A nanobody binding this site on a glutaredoxin domain-containing protein from Chlorobiales has two kinds of chemistry to satisfy. The surface, built mostly from loops, offers a tryptophan, a proline and a pair of valines for burial, but sets them among acidic and basic side chains that need water or polar partners.

Target sequence: MDRKIVMYSTTWCPDCHRTERILNEQKIAFEKVDIEAEPAAAEIVMKHANGKRVVPTLVWNEQGSEKVLLNPRPAQLLEALGVA

Starting nanobody sequence: EVQLVESGGGLVQPGGSLRLSCAASRFTLSDYWMIWVRQAPGKGLEWVSEIEPGEGETKYPDSVKGRFTISRDNAKNTLYLQMNSLRPEDTAVYYCAAAMVDEDGRPLYGHAYRGQGTLVTVSS

A model of the two together, with the target as the first chain:
């Protein structure tokens, strides 16, 4: 499945690095957006996370439906992406 | 307004030690996930240690595990980073950061307050 995943992150967040490592190991493409550098990106995250700047937050469209993961555990990430 | 002030940086030879301090004002340090991050010349920020609120479980990446120790003194509202066996690649500006805890007990890394940093240079 060809997904255009956007991962909202900060450059230093250890949960973001773990999620990025998993995506790379699984050869899953994504665009990384730094919410400290782009205030509009922080607003997008807050809309999905009830006003909180949760990182990493992954957003993509799947069959016309928007999918959002708020700081997923590795097993949750793999399951949502059809790997596990 | 929350303030975090780092100090204790300086020039040290490889193999040496330094202790960094981070004085917090206008908030209780033990209510937050307290974090040390660093930025080496020409690189992005790197997480190097954290301590949980309350009982204070600590975590480190492999790059510093066994060499760095995070601690805090709640009476002085001060965070510390003890750095031993320093290497040239540890050269960086070190920042103290405070993150709130979400409802699941995880730190909100995207909503963290950060100080201005203190420079550590490890060079012979």
């Amino acid at each position: 499945m060809d997904r255009k995943i956007v991962m909202y992150s900060t450059t230093w967040c250890p949960d973001c690095h773990r999620t990025e490592r998993i995506l790379n190991e699984q050869k899953i493409a994504f665009e990384k957006v730094d919410i400290e550098a782009e205030p509009a990106a922080a607003e997008i995250v807050m809309k999905h996370a009830n006003g909180k700047r949760v990182v990493p937050t992954l957003v993509w469209n799947e069959q016309g439906s928007e999918k959002v993961l708020l700081n997923p555990r590795p097993a949750q990430l793999l399951e949502a992406l059809g790997v596990a | 307004e929350v303030q975090l002030v780092e100090s204790g940086g300086g020039l040290v030879q490889p193999g040496g030690s330094l202790r960094l301090s981070c004085a917090a004002s206008r908030f209780t340090l033990s209510d937050y996930w307290m974090i040390w991050v660093r930025q080496a010349p020409g690189k992005g920020l790197e997480w190097v240690s954290e301590i949980e609120p309350g009982e204070g479980e600590t975590k480190y990446p492999d790059s510093v595990k066994g060499r760095f120790t995070i601690s805090r003194d709640n009476a002085k509202n001060t965070l510390y980073l003890q750095m031993n066996s320093l290497r040239p690649e540890d050269t960086a500006v070190y920042y103290c950061a405070a993150a709130m805890v979400d409802e699941d007990g995880r730190p909100l890394y995207g909503h963290a307050y950060r100080g201005q940093g203190t420079l550590v240079t490890v060079s012979s």

All structures and binding outcomes here were predicted by computation, not measured. Numbering runs sequentially along each chain and follows no antibody scheme.

In the starting model, binder Ile35, Val37, Leu45 and Ala112 surrounded target Trp12, binder Trp47 rested on target Pro14, and binder Arg114 formed a salt bridge with target Glu36. Arg106, Leu108 and Tyr109, in the nanobody's CDR3 loop, extended the interface. Each candidate was made from, and compared with, the best design up to that point, called the baseline. Every swap was in the binder.

## Candidate 1: positions 110 and 111

Gly110 to Tyr and His111 to Leu changed neighbours in CDR3. The glycine had grazed target Thr10, Ile35, Arg53 and Val55, and the histidine only Arg53. The candidate ranked far lower and yielded no reliable model of the complex. Crowding was a plausible cause, though neither swap could be singled out.

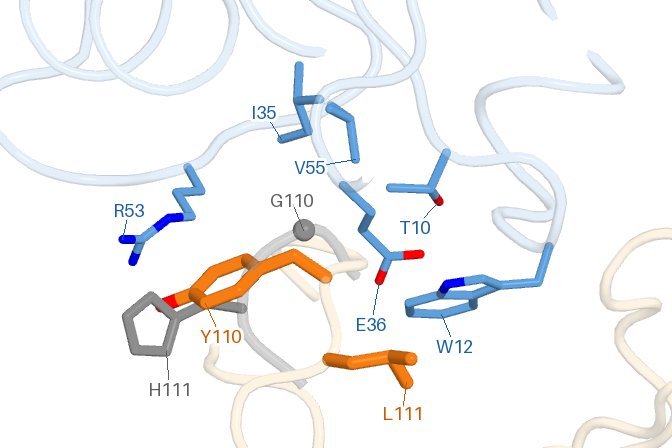
Gly110 to Tyr and His111 to Leu, with old side chains in gray, new ones in orange, and target residues including Thr10, Ile35 and Arg53 in blue. Each close-up shows one of several predicted models, with close polar atoms joined by dashes; the discussion ignores those that don't recur across predictions.

## Candidate 2: position 110

Gly110 to Phe altered only the glycine beside target Thr10 and Val55. It ranked lower, and its placement on the target was uncertain. Where even glycine reached the target, an aromatic ring probably lacked room.

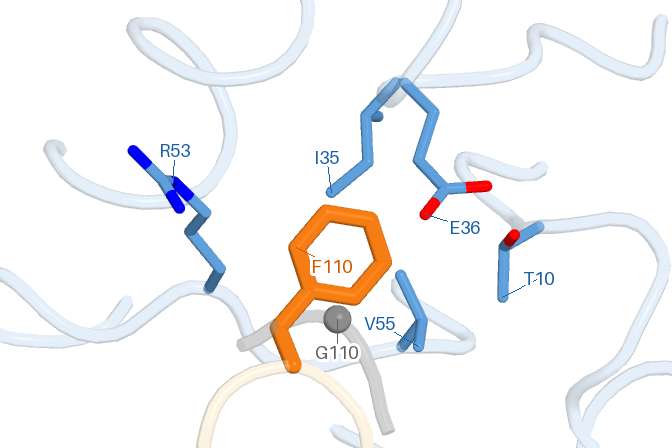
Gly110 to Phe, with target Thr10, Ile35, Glu36, Arg53 and Val55.

## Candidate 3: positions 35 and 110

Ile35 to Thr, in CDR1, replaced a contact with target Trp12, while Gly110 to Ser added a small side chain near target Val55. The pair ranked far lower, with no dependable binding geometry. A more polar neighbour for the tryptophan, the loss of glycine, or both may have been responsible.

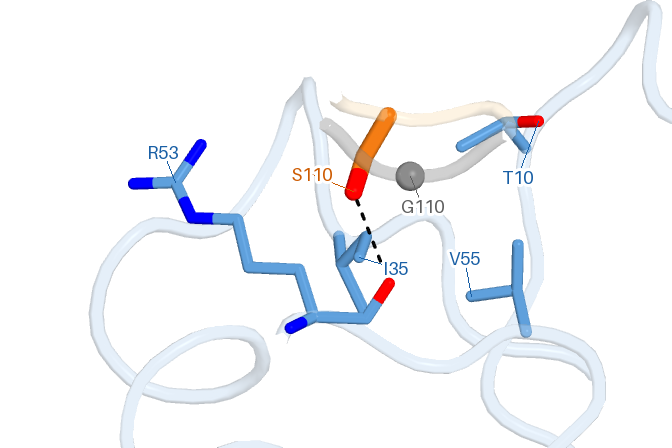
Gly110 to Ser, with target Thr10, Ile35, Arg53 and Val55.

## Candidate 4: position 103

Glu103 to Asp shortened a CDR3 side chain that had made no consistent contact with the target. This candidate ranked higher and became the baseline. Asp103 formed a salt bridge with target Lys52, perhaps because the shorter, less flexible chain held the same charge in a better place.

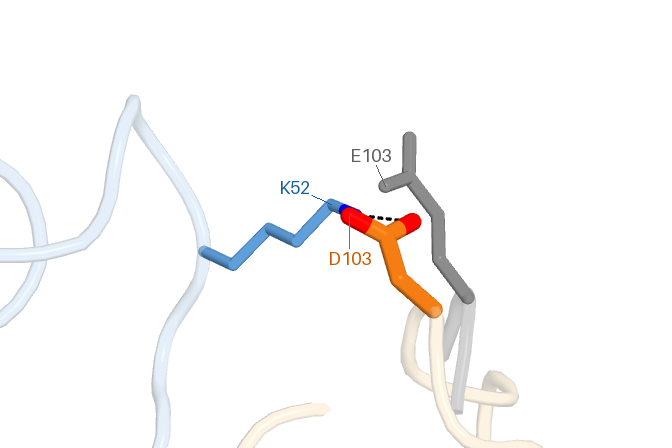
Glu103 to Asp, with target Lys52.

## Candidate 5: position 106

Arg106 to Glu reversed a charge. The arginine had hydrogen-bonded to the backbone of target Asn71 and lain against both that residue and the similarly charged Arg73. The result ranked far lower and could not be placed reliably. An acid might seem a better neighbour for target Arg73, but glutamate lacks arginine's reach and hydrogen-bond donors, which probably mattered more.

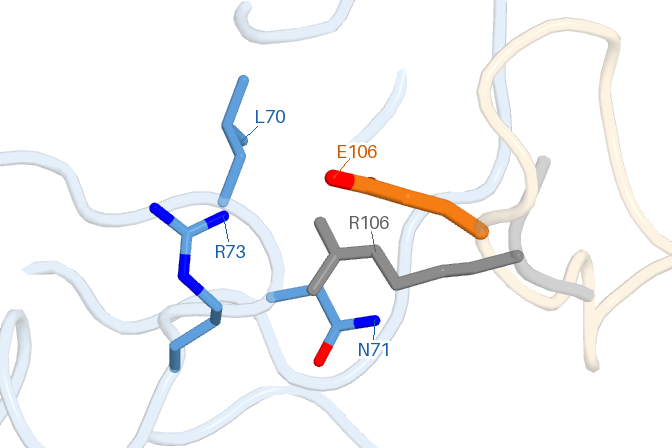
Arg106 to Glu, with target Leu70, Asn71 and Arg73.

## Candidate 6: position 110

Gly110 to Asn put an amide where glycine had brushed target Thr10, Ile35, Arg53 and Val55. It ranked far lower, leaving the complex unresolved. Even a modest polar group seemed too much, whether for lack of space or because the loop needed glycine's backbone freedom.

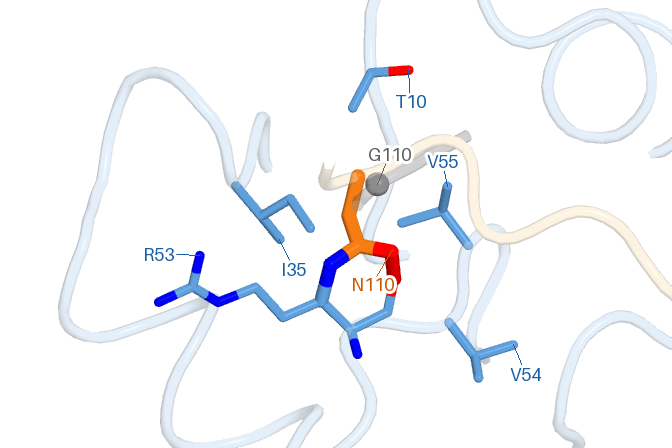
Gly110 to Asn, with target Thr10, Ile35, Arg53, Val54 and Val55.

## Candidate 7: positions 103 and 109

Asp103 to Leu came with Tyr109 to Gln. The aspartate had paired with target Lys52, and the tyrosine had covered target Trp12, Cys13, Pro14 and Asp15. Together the swaps ranked far lower, and no trustworthy contacts emerged. Losing either the salt bridge or the broad ring could have contributed.

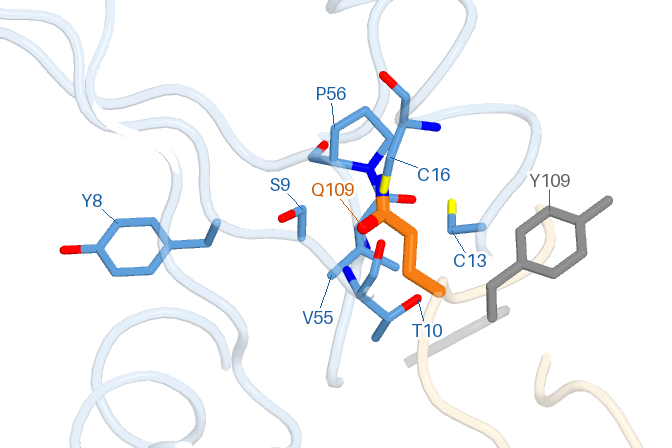
Tyr109 to Gln, laid onto the earlier design's pose, with target residues including Thr10, Cys13 and Val55.

## Candidate 8: position 110

Gly110 to Tyr, this time alone, replaced the glycine next to target Thr10 and Arg53. A far lower ranking followed, with no clear bound arrangement. Tyrosine was thus damaging without any swap at binder position 111, probably because the loop could not accommodate it against the target.

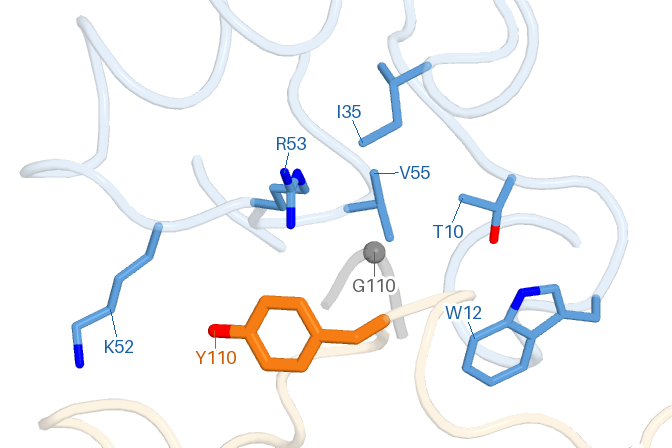
Gly110 to Tyr, with target residues including Thr10, Trp12, Arg53 and Val55.

## Candidate 9: position 29

Leu29 to Phe enlarged a CDR1 residue that had no lasting contact with the target. The candidate ranked far higher and took over as the baseline, retaining Asp103.

Phe29 had no regular target partner either, but contacts shifted elsewhere. Binder Arg106 left target Asn71 for a salt bridge with target Asp15, and binder His111 settled against target Arg53. The ring may have altered packing within the nanobody and so repositioned its loops, although the contacts did not establish this.

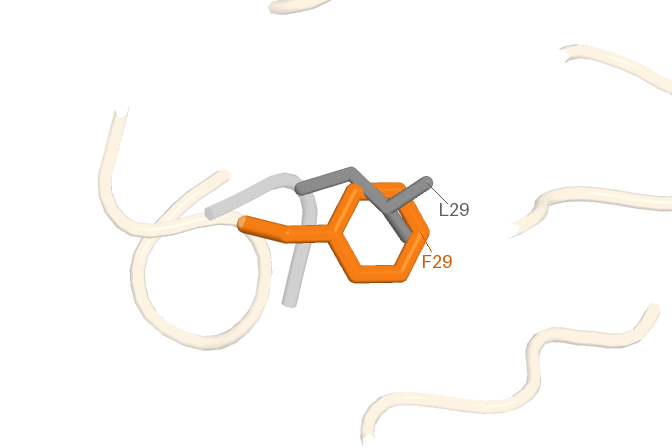
Leu29 to Phe, with no target residue close enough to be drawn.

## Candidate 10: positions 110 and 111

Gly110 to Glu and His111 to Gln replaced the lightly contacting glycine and the histidine that now leaned on target Arg53. This pair ranked far lower.

Glu110 pressed against target Thr10, Ile35, Glu36, Arg53 and Val55, forming a salt bridge with Arg53 but approaching the negative charge of Glu36. Gln111 only skimmed target Lys52 and Arg53. Binder Leu45, Trp47 and Glu50 gained contacts, while binder Ile35, Arg106 and Leu108 lost theirs with target Trp12, Asp15 and Val54, respectively. The new interactions apparently came at the price of a less favorable overall fit.

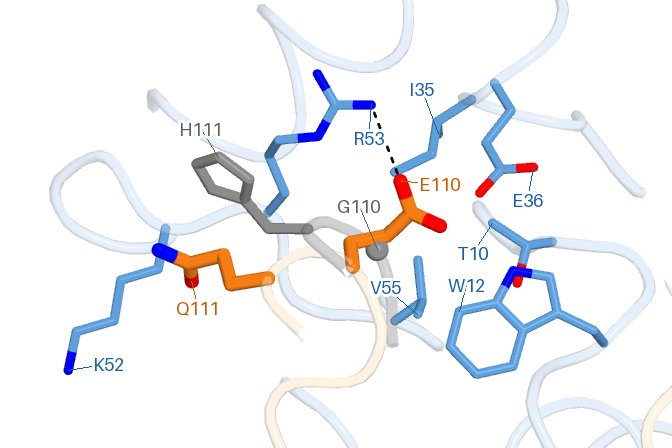
Gly110 to Glu and His111 to Gln, with target residues including Glu36, Lys52 and Arg53.

## Candidate 11: positions 55 and 57

Glu55 to Gly and Glu57 to Ser removed two CDR2 acids, neither in steady contact with the target. The design ranked higher, and both swaps joined the baseline. The new residues also stayed off the interface, while binder Arg106 returned from target Asp15 to Asn71. Reduced negative charge or altered loop flexibility might have helped, but the contacts offered no clear explanation.

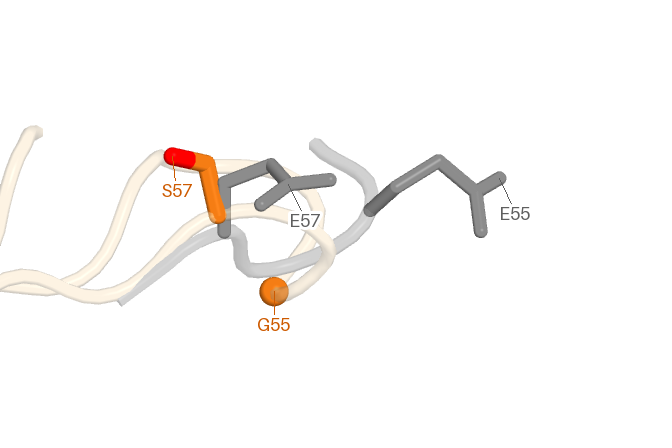
Glu55 to Gly and Glu57 to Ser, with the old binder laid onto the new pose and no target residue near enough to draw.

## Candidate 12: position 106

Arg106 to Gln neutralized a residue that had sat near target Arg18, touched target Arg73 and hydrogen-bonded to the target's Asn71 backbone. It ranked far lower. Gln106 found no stable partner, suggesting that arginine's long, positive side chain was worth more than any repulsion it incurred.

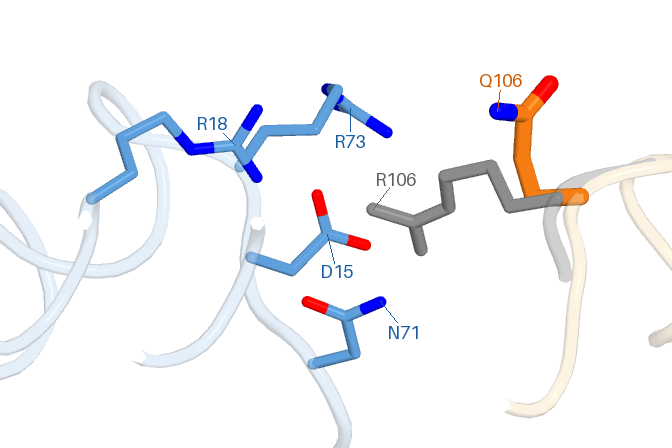
Arg106 to Gln, with target Asp15, Arg18, Asn71 and Arg73.

## Candidate 13: positions 50 and 110

Glu50 to Trp changed a CDR2 residue that had just reached target Pro14, and Gly110 to Ile added a branched group beside target Thr10 and Val55. The combination ranked far lower, with no convincing complex. This fitted the earlier sensitivity of Gly110 and left the tryptophan's own effect unknown.

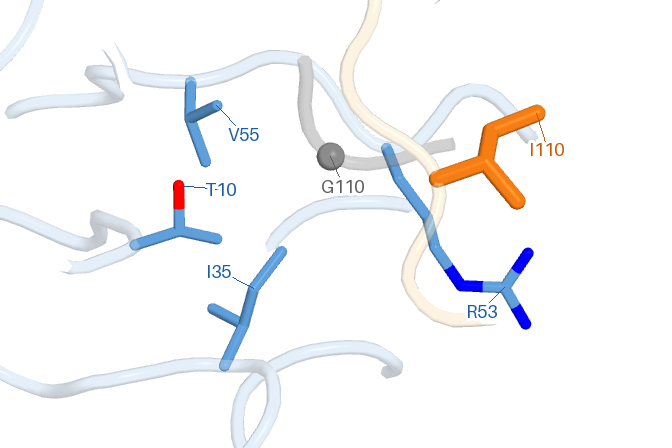
Gly110 to Ile, with target Thr10, Ile35, Arg53 and Val55.

## Candidate 14: position 109

Tyr109 to Ala left a methyl group where a ring had spanned target Trp12 through Asp15. On its own, this swap ranked far lower and left the binding geometry uncertain. The tyrosine's broad face probably anchored CDR3 on that stretch.

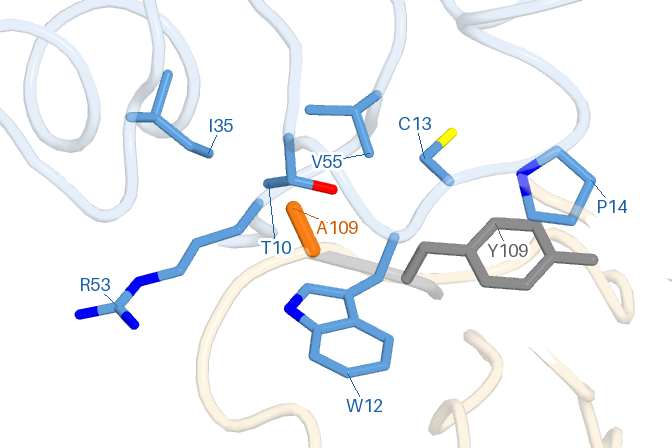
Tyr109 to Ala, with target residues including Trp12, Cys13 and Pro14.

## Candidate 15: positions 106 and 109

Arg106 to Trp and Tyr109 to Val replaced the arginine at target Asn71 and Arg73 and the ring over target Trp12 through Asp15. The candidate ranked far lower and had no reliable placement. Hydrophobic character alone seemed a poor substitute for the original shapes, though the two effects could not be separated.

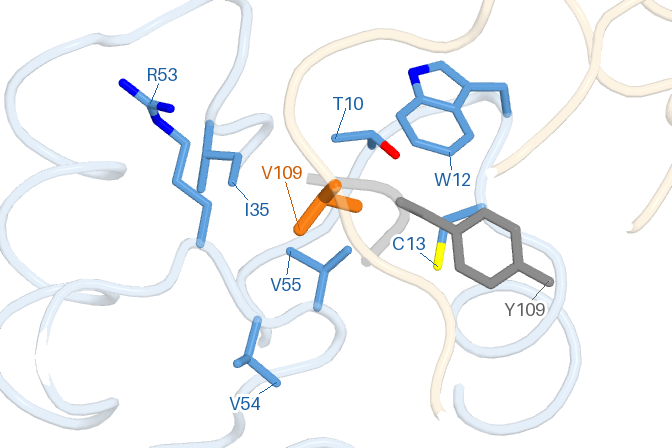
Tyr109 to Val, with target residues including Trp12, Cys13 and Val55.

## Candidate 16: positions 102 and 111

Asp102 to Leu accompanied His111 to Arg, both in CDR3. The aspartate had made glancing contact with target Asn71, and the histidine had rested on target Arg53. Ranking higher, this candidate became the baseline.

Leu102 packed against target Val54, and Arg111 lay along target Arg53 despite their shared charge. That target arginine also gained packing from binder Leu108 and a backbone-to-backbone hydrogen bond with binder Gly110, while the salt bridge from binder Asp103 to target Lys52 disappeared. Closer packing plausibly outweighed the electrostatic costs, but neither swap could take the credit alone.

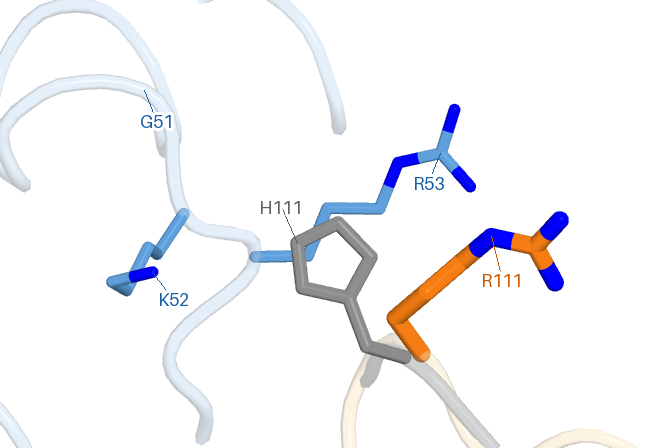
His111 to Arg, with target Gly51, Lys52 and Arg53.

## Candidate 17: positions 35 and 109

Ile35 to Val and Tyr109 to Arg changed two partners of target Trp12, the tyrosine also covering target Cys13 through Asp15. They ranked far lower, giving no credible bound structure. Flexible arginine probably could not reproduce the ring's fit, and the smaller valine may have loosened the packing further.

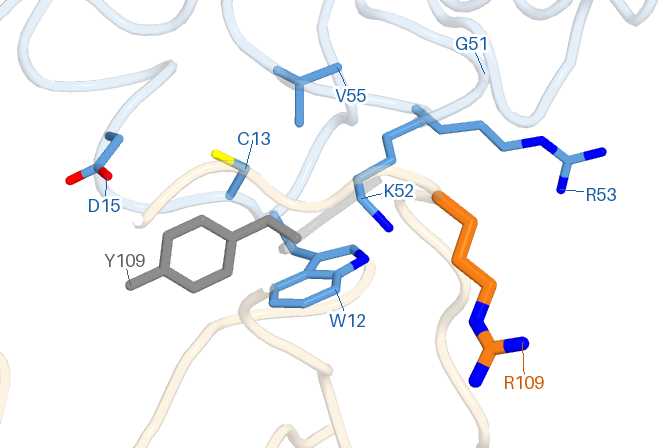
Tyr109 to Arg, laid onto the earlier design's pose, with target residues including Trp12, Cys13 and Asp15.

## Candidate 18: positions 108 and 109

Leu108 to Tyr enlarged the residue against target Arg53 and Val54, while Tyr109 to Thr shrank the one over target Trp12 through Asp15. The design ranked far lower, and its contacts could not be assigned. A tyrosine one position earlier apparently did not compensate for the missing ring, and may have brought crowding of its own.

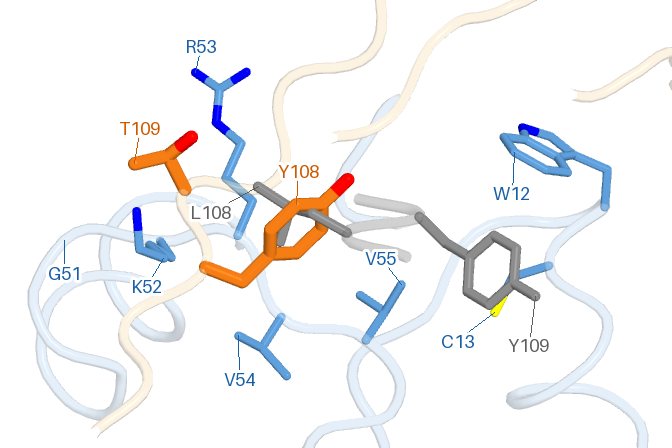
Leu108 to Tyr and Tyr109 to Thr, laid onto the earlier design's pose, with target residues including Trp12, Arg53 and Val54.

## The highest-ranked design

Candidate 16 was the best of the series and ranked far higher than the start, with a confidently predicted interface. It carried Leu29 to Phe, Glu55 to Gly, Glu57 to Ser, Asp102 to Leu, Glu103 to Asp and His111 to Arg.

Final nanobody sequence: EVQLVESGGGLVQPGGSLRLSCAASRFTFSDYWMIWVRQAPGKGLEWVSEIEPGGGSTKYPDSVKGRFTISRDNAKNTLYLQMNSLRPEDTAVYYCAAAMVLDDGRPLYGRAYRGQGTLVTVSS

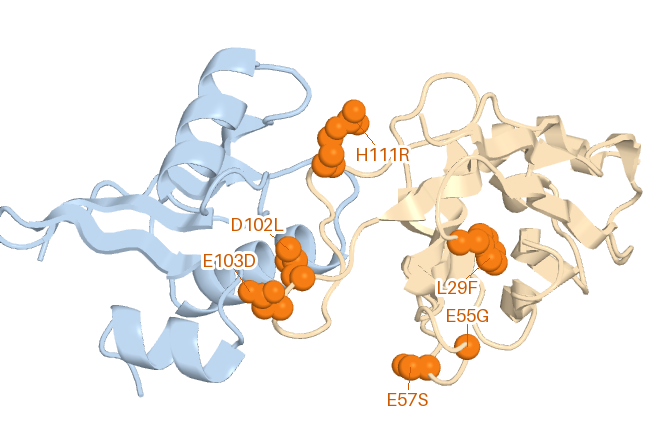
The whole final complex, with the target in pale blue, the binder in pale orange and side chains that differ from the start as orange spheres.

## What this target wants

The predictions favored a hydrophobic enclosure for target Trp12, built from binder Ile35, Val37, Leu45, Trp47 and Ala112, with binder Arg114 pairing with target Glu36. In the best model, binder Leu102 and Leu108 covered target Val54, and binder Arg111 lay against target Arg53, although none of these positions was tested alone. The rankings also preferred binder Phe29 and the Gly55 and Ser57 pair away from the interface, as well as Asp103, whose salt bridge did not persist.

The clearest predicted needs lay in the binder's CDR3: tyrosine at 109 to span target Trp12 through Asp15, glycine at 110 to let the backbone approach target Arg53, and arginine at 106 to reach target Asn71 or Asp15. The predictions argued against adding a side chain at 110, removing the ring at 109, or replacing Arg106 merely because like charges lie nearby.